# Tuning a nanobody against a metal-sulfur cluster biosynthetic enzyme

The target is a metal-sulfur cluster biosynthetic enzyme from Spirochaetales, or possibly one domain of it. The binding site spans helices, strands and loops, mixing charged side chains with hydrophobic patches.

Target sequence: MISKTDILESLKKVIDPEIGINIVDVGLIYRVEPREDAVEVDFTLTSPGCPLADTINQEIIEVIKKDHGVKEVVTNLVWNPPWSMEFLSEDARISLGYPI

Starting nanobody: QVQLVEYGGGSVQAGGYLRLSCVASGSVSILLYMGWYRQAPGKERELVASISFGGRTDYADSVKGRFTISRDNAKNTVYLQMNSLKPEDTAVYYCAAEDISDPDDTYWGQGTQVTVSS

Predicted complex (target, then binder):
């Protein structure tokens, strides 16, 4: 069974095109659950009006299938808690020039 | 380097209630999961409840309907509301957390004793 770390490493290949940073470092991943033949991912976006939901959703599915060969990837776009800049990783804050 | 500290353990009569809390500190990013485990003497440590960053919960069958897990992400704190306590709930309760940077490496608290007398 693949690990949560392996799935997150794959998800770091998915870039939020508005920010230019991978979706894990932006803090968009709220849950990763590996199962026997599937992976579940709960994710969010930086705002509810973001037109990129379908694109990011598709890229999550594709990268996990490509890297791990799982039969099914289940994604859930969730809005609670609303994303906040506090969710940025330290590396993402540095990249964007925000105080740590 | 996440440190977890449990609070709220103690002794109570059967049918009573307790509320545990666990505060995470240190170099914390997103705690993808937080949860409570328990270990009674002579038994293996078992999952009681877990909660994801987004609030999705999971419960052991033995506590469903009696225990409620919740979290405050701003405070990096997880809570366990334990109602309708039974003597078989007597155990050391451990807080656990998985940081998003290495979620397969579980951080553990020191544990807090819960004793339910009949």
């Amino acid at each position: 069974m693949i690990s949560k770390t392996d799935i997150l490493e794959s998800l770091k290949k998915v870039i939020d095109p508005e920010i230019g940073i991978n979706i894990v470092d932006v803090g968009l991943i709220y849950r990763v659950e590996p199962r026997e033949d599937a992976v579940e991912v709960d994710f969010t976006l930086t705002s509810p009006g973001c037109p990129l939901a379908d694109t990011i959703n598709q890229e999550i599915i594709e990268v996990i299938k490509k890297d791990h060969g799982v039969k099914e990837v289940v994604t859930n776009l969730v809005w609670n808690p609303p994303w906040s800049m506090e969710f940025l990783s330290e590396d993402a804050r540095i990249s964007l020039g925000y105080p740590i | 380097q996440v440190q977890l500290v449990e609070y709220g353990g103690g002794s109570v009569q059967a049918g009573g209630y307790l509320r545990l809390s666990c505060v995470a500190s240190g170099s914390v990013s997103i705690l993808l999961y937080m949860g409570w485990y328990r270990q009674a003497p002579g038994k293996e440590r078992e999952l009681v409840a877990s909660i994801s960053f987004g609030g999705r919960t999971d419960y052991a069958d033995s506590v469903k309907g009696r225990f409620t897990i919740s979290r405050d992400n701003a405070k990096n704190t997880v809570y366990l509301q334990m109602n309708s306590l039974k003597p078989e709930d007597t155990a050391v309760y451990y807080c656990a957390a998985e940081d998003i940077s290495d979620p397969d490496d579980t951080y553990w608290g020191q544990g807090t004793q819960v004793t339910v007398s009949s």

Nothing here is measured: all structures and binding effects are computational predictions. Residues are numbered sequentially along each chain, without an antibody numbering scheme.

All three of the nanobody's binding loops meet the target. CDR1 lies against the target's Lys4, Gly27, Tyr30, Val32 and Glu33. CDR2 reaches its Tyr30, Arg31, Asp42, Pro81 and Phe87, while CDR3 covers Val24 and the start of a helix, from Ser3 to Leu8. Each variant makes one replacement in the working design, the best nanobody so far.

## 1. G54D

Replacing Gly54 in CDR2 with aspartate has a strongly negative predicted effect. The glycine only grazes the target's Tyr30, Asn80 and Pro81. Aspartate rests against Asn80, but the nanobody shifts, and its Tyr33 loses contact with target Lys4 and the Val32 backbone. The added side chain seems hard to accommodate in this design.

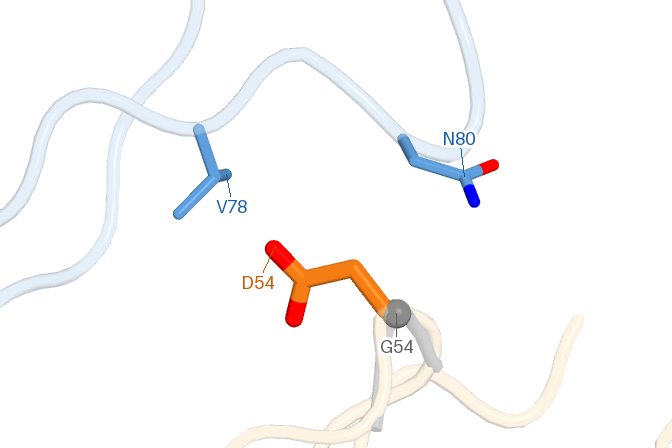
G54D near target Val78 and Asn80, with the old binder laid onto the new pose, the old side chain gray, the new one orange and target residues blue. Only one of the repeated predictions is pictured each time, with dashes for its possible hydrogen bonds; only those that persist from model to model count as bonds in the text.

## 2. D102L

With leucine replacing Asp102 in CDR3, the nanobody is predicted to bind much more weakly. Aspartate hydrogen-bonds to target Thr5, which a leucine side chain cannot do. The variant has no reliable modelled pose, so the cause could be that lost bond, the lost charge or a change in the loop.

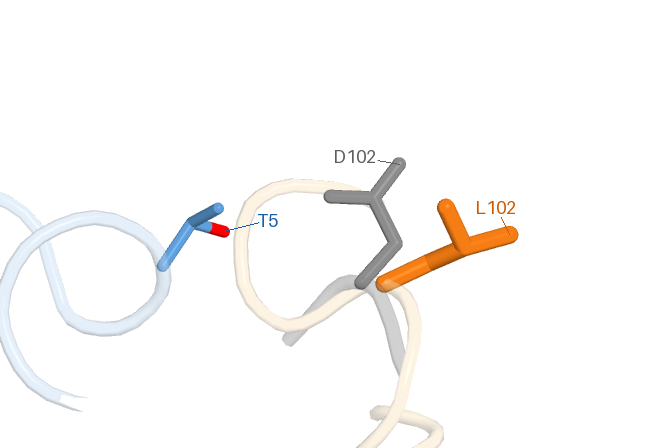
D102L beside target Thr5, with the variant laid onto the earlier pose.

## 3. E98Q

Changing Glu98 in CDR3 to glutamine sharply weakens predicted binding. Glutamate forms a salt bridge with target Lys4, and no convincing complex emerges without it. Since glutamine is similar in size but neutral, the charge is probably what matters.

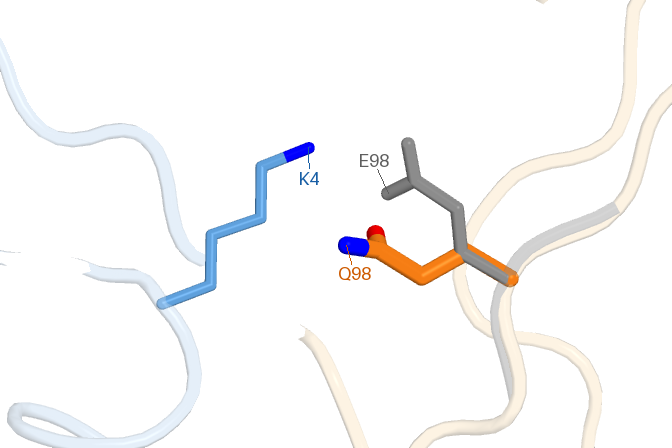
E98Q beside target Lys4, with the variant superimposed on the earlier pose.

## 4. P103S

Serine takes the place of Pro103 in CDR3, and the predicted effect is strongly negative. Proline nestles against the target's Lys4, Thr5 and Leu8, whereas the serine variant cannot be placed with confidence. The ring may supply both nonpolar surface and loop rigidity.

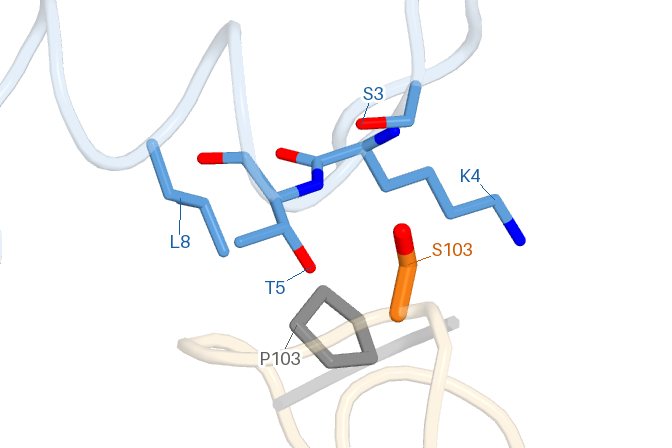
P103S overlaid on the earlier pose, with target Ser3, Lys4, Thr5 and Leu8.

## 5. Y33N

Swapping Tyr33 in CDR1 for asparagine leaves predicted binding about the same. Tyrosine lies against target Lys4 and hydrogen-bonds to Glu33 and the Val32 backbone, while asparagine hardly reaches Lys4 or Glu33. Elsewhere, the binder's Ile30 picks up target Phe87 and its Ile100 leaves target Leu8. The tyrosine's contacts appear dispensable, but with no gain, the working design stays unchanged.

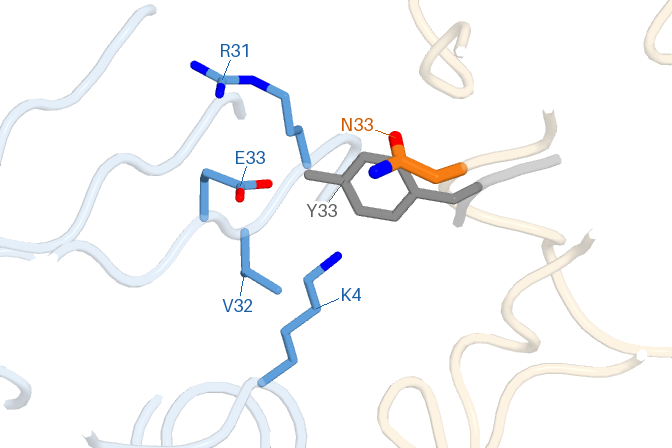
Y33N among target Lys4, Arg31, Val32 and Glu33.

## 6. R56G

Cutting Arg56 in CDR2 back to glycine gives a variant predicted to bind far more weakly. Arginine forms a salt bridge with target Asp42 and leans on target Arg31 despite their shared positive charge. With glycine, the pose becomes uncertain, suggesting that the bridge and packing outweigh any repulsion.

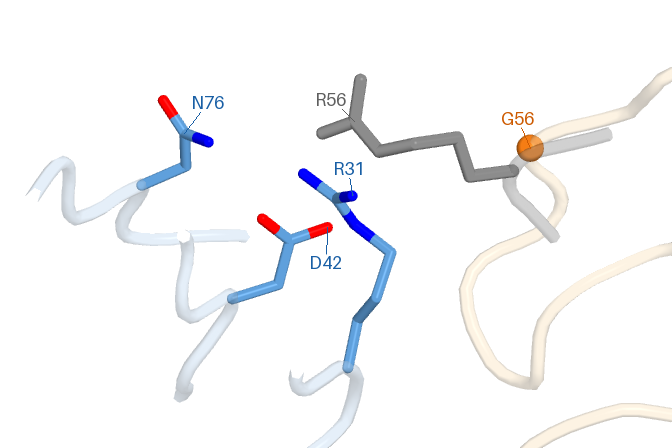
R56G with target Arg31, Asp42 and Asn76.

## 7. D104Y

The predicted effect of replacing Asp104 in CDR3 with tyrosine is negative. Aspartate hydrogen-bonds to the target's Ser3 and Thr5 and to the backbone of Lys4 and Thr5. A carboxylate suits the start of a helix, where backbone NH groups lack partners.

Tyrosine instead lies along target Thr5 and Leu8 and hydrogen-bonds to Glu9. The nanobody moves and its CDR1 contacts rearrange, apparently without making up for the lost helix cap.

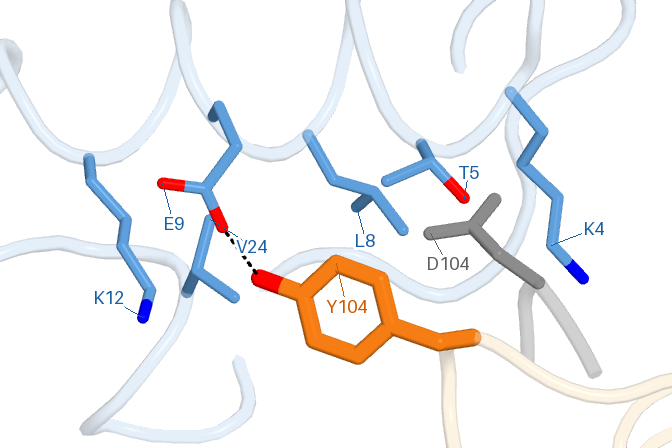
D104Y near target Lys4, Thr5, Leu8 and Glu9, with the old binder laid onto the new pose.

## 8. I30R

With arginine in place of Ile30 in CDR1, the nanobody is predicted to bind more tightly. Isoleucine touches target Gly27, whereas arginine donates a hydrogen bond to the backbone of target Ile29. That bond plausibly explains the gain, perhaps helped by new packing between binder Tyr33 and target Arg31. Although the binder's Ile100 loses target Leu8 and its Asp102 loses the bond to target Thr5, I30R enters the working design.

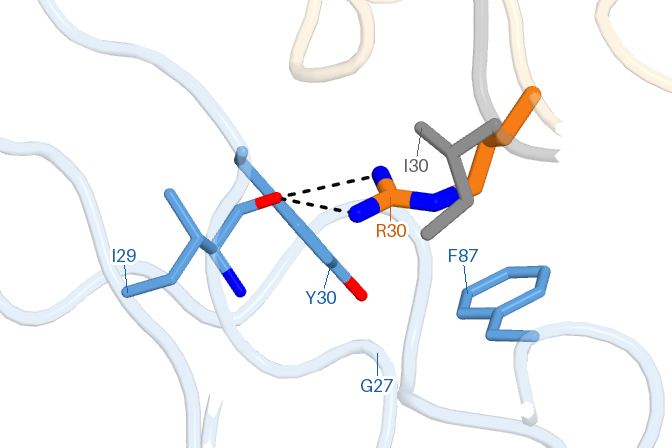
I30R with target Gly27, Ile29, Tyr30 and Phe87.

## 9. G54D

Aspartate replaces Gly54 again, now alongside Arg30, and predicted binding is much weaker. It only brushes target Asn80, and the nanobody shifts. CDR1 gains contacts with target Glu86 and Phe87, but binder Arg30 and Tyr33 lose their hydrogen bonds to the target, which looks like a poor trade.

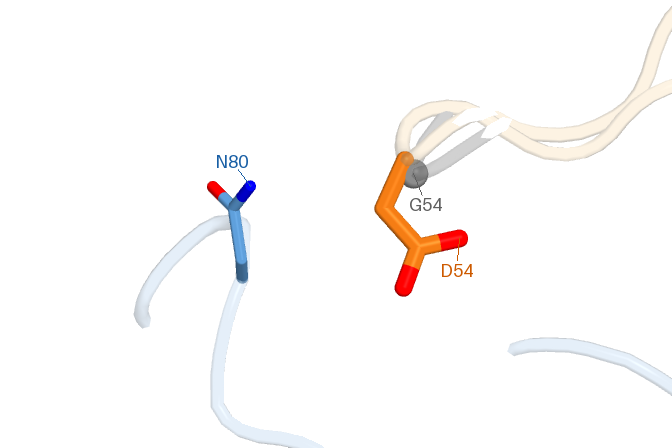
G54D beside target Asn80, with the old binder superimposed on the new pose.

## 10. F53H

Histidine in place of Phe53 in CDR2 has a large negative predicted effect. Phenylalanine sits against a hydrophobic patch formed by the target's Tyr30, Pro81 and Phe87. The variant finds no dependable pose, and its smaller, more polar ring probably suits that patch poorly.

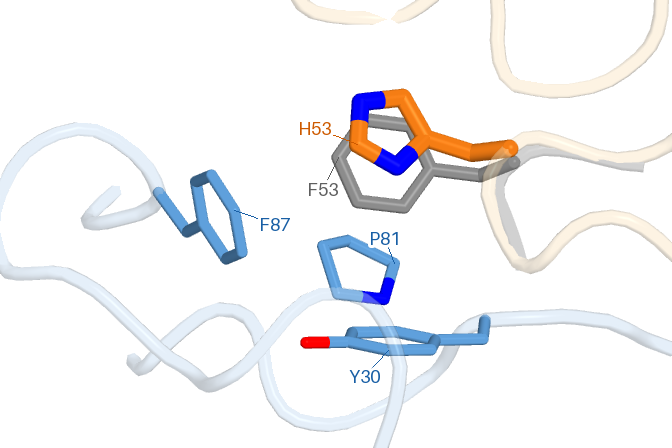
F53H overlaid on the earlier pose, with target Tyr30, Pro81 and Phe87.

## 11. S52N

When Ser52 in CDR2 becomes asparagine, the nanobody is predicted to bind much more weakly. Serine fits against target Arg31, while asparagine only skims Arg31 and Asp42. Binder Arg30 gains contact with target Gly27, but binder Tyr33 loses its hydrogen bonds and its packing against Arg31. The extra bulk may unsettle a close fit.

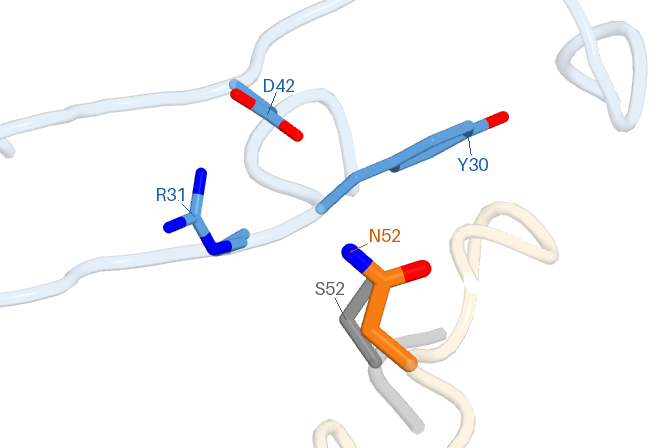
S52N with target Tyr30, Arg31 and Asp42.

## 12. G54I

Isoleucine replaces Gly54, and predicted binding falls steeply. Glycine sits just at the edge of the target's Tyr30, Asn80 and Pro81. A bulky, branched residue could crowd them or strain the loop, though the modelled complex is too uncertain to tell.

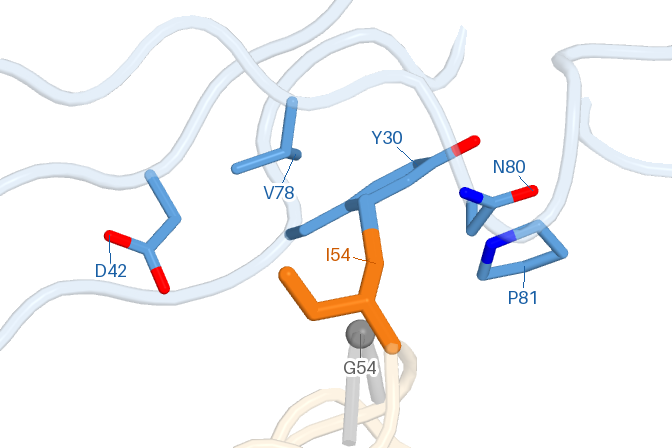
G54I with target Tyr30, Asp42, Val78, Asn80 and Pro81.

## 13. Y33D

Changing Tyr33 in CDR1 to aspartate has a positive predicted effect. Tyrosine's packing and hydrogen bonds give way to a salt bridge with target Lys4, at the price of a like charge near target Glu33. Similarly sized but neutral asparagine makes little difference in the starting design, so charge is the likely source of the gain. The working design now carries I30R and Y33D.

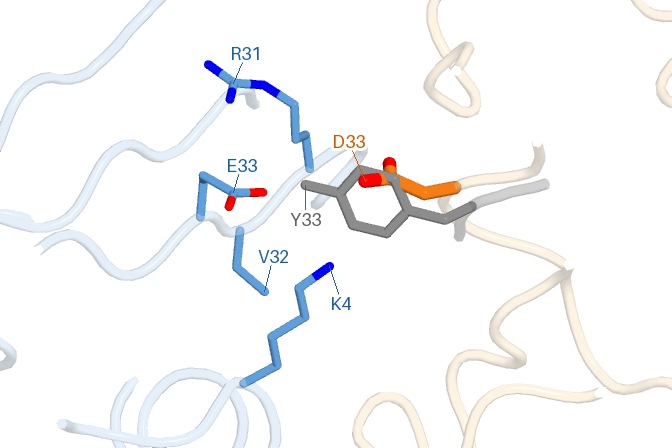
Y33D among target Lys4, Arg31, Val32 and Glu33.

## 14. D104E

Lengthening Asp104 to glutamate gives a nanobody predicted to bind more weakly. Glutamate keeps the charge and the bonds to the backbone of target Lys4 and Thr5, but loses those to the Ser3 and Thr5 side chains. Aspartate's shorter reach seems to fit this helix end better.

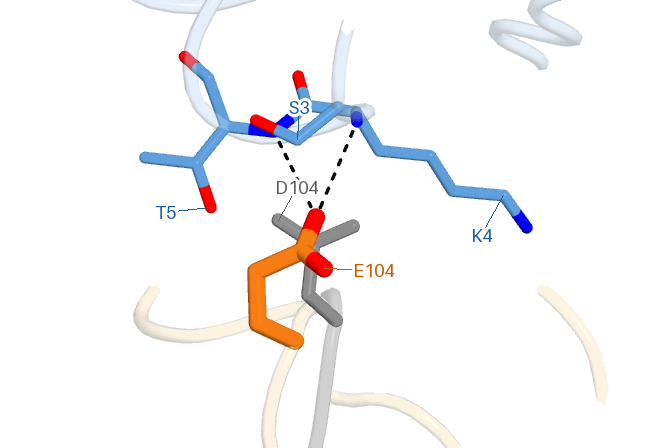
D104E with target Ser3, Lys4 and Thr5.

## 15. G54I

Isoleucine is tried at Gly54 with Asp33 now present, and the predicted effect is strongly negative. Glycine's light touch on target Tyr30, Asn80 and Pro81 again gives way to an unresolved pose. Crowding or loop strain remains plausible.

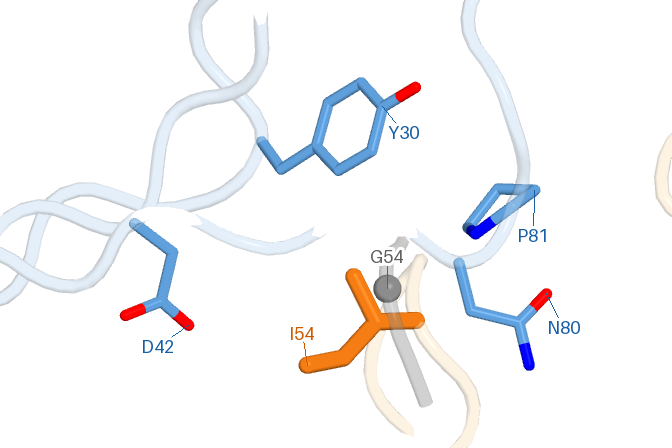
G54I with target Tyr30, Asp42, Asn80 and Pro81.

## 16. P103S

Serine replaces Pro103 in the updated working design, and the variant is predicted to bind far more weakly. Proline's packing against target Lys4 and Leu8 is exchanged for hydrogen bonds to the side chain and backbone of Thr5. Binder Asp104 also moves its packing from Lys4 to Thr5. The new bonds apparently cannot replace the ring's fit or stiffness.

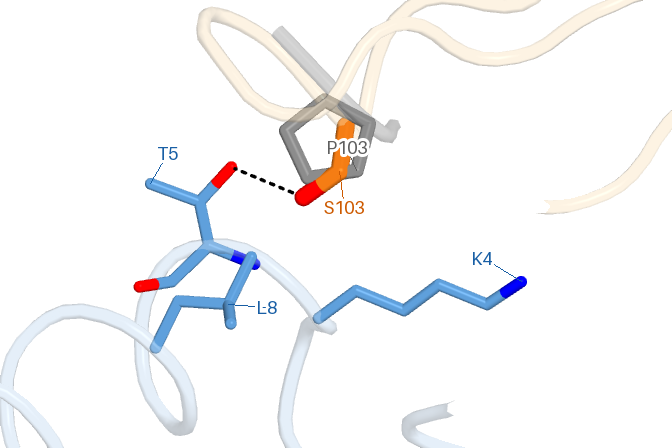
P103S with target Lys4, Thr5 and Leu8.

## 17. G54D

With both Arg30 and Asp33 in place, replacing Gly54 with aspartate is predicted to make the nanobody bind more tightly. Where glycine makes only glancing contact, aspartate settles against target Tyr30 and Asp42, despite sharing the latter's charge. The pose holds, binder Arg56 gains packing against target Asp42, and binder Asp104 gains it against target Thr5. The replacement is kept.

This sequence differs from variant 9 only by Y33D. One interpretation is that the salt bridge from binder Asp33 steadies a pose in which Asp54 fits.

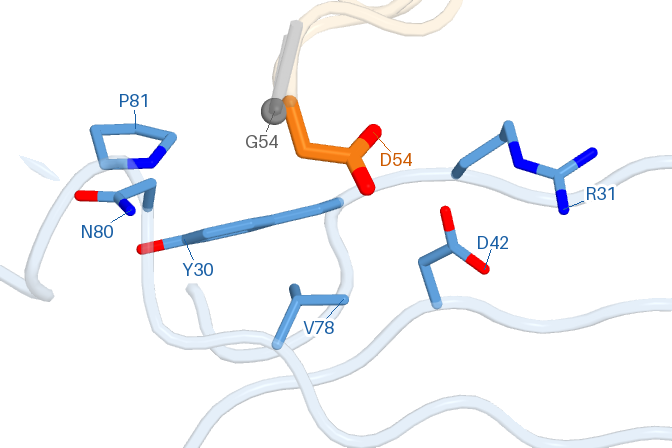
G54D with target Tyr30, Arg31, Asp42, Val78, Asn80 and Pro81.

## The final design

The best design combines I30R, Y33D and G54D. It has a confidently modelled interface and is predicted to bind much more tightly than the starting nanobody.

Final sequence: QVQLVEYGGGSVQAGGYLRLSCVASGSVSRLLDMGWYRQAPGKERELVASISFDGRTDYADSVKGRFTISRDNAKNTVYLQMNSLKPEDTAVYYCAAEDISDPDDTYWGQGTQVTVSS

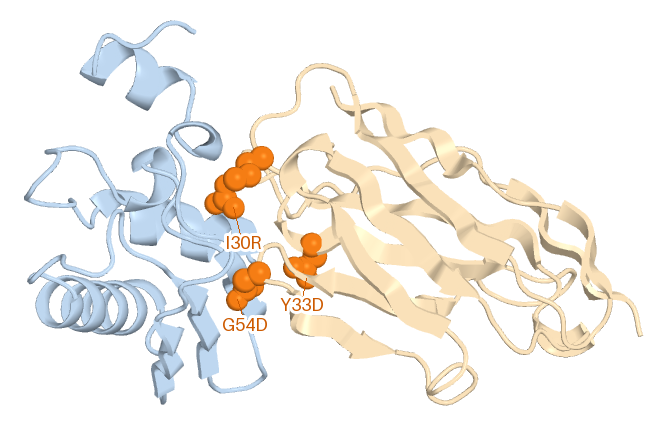
The whole final complex, with the target pale blue, the binder pale orange and the side chains that differ from the start as orange spheres.

## What this target wants from a binder

Around target Lys4, the predictions favor negative charge: binder Glu98 and Asp33 form salt bridges to it, while Asp104 caps its helix. In CDR3, they also favor keeping Pro103 against that helix and Asp102 beside target Thr5.

Across the rest of the site, they favor a hydrophobic ring at binder position 53, a small serine at 52, an arginine at 56 to pair with target Asp42, and an arginine at 30 to reach the backbone of target Ile29. Position 54 depends on context: aspartate helps only in the design that carries Asp33, and glycine is preferred in the others.

The predictions argue against isoleucine at 54, larger side chains at 52 or 104, removing the charges at 56, 98 or 102, and trading the nonpolar packing at 53 or 103 for polar groups.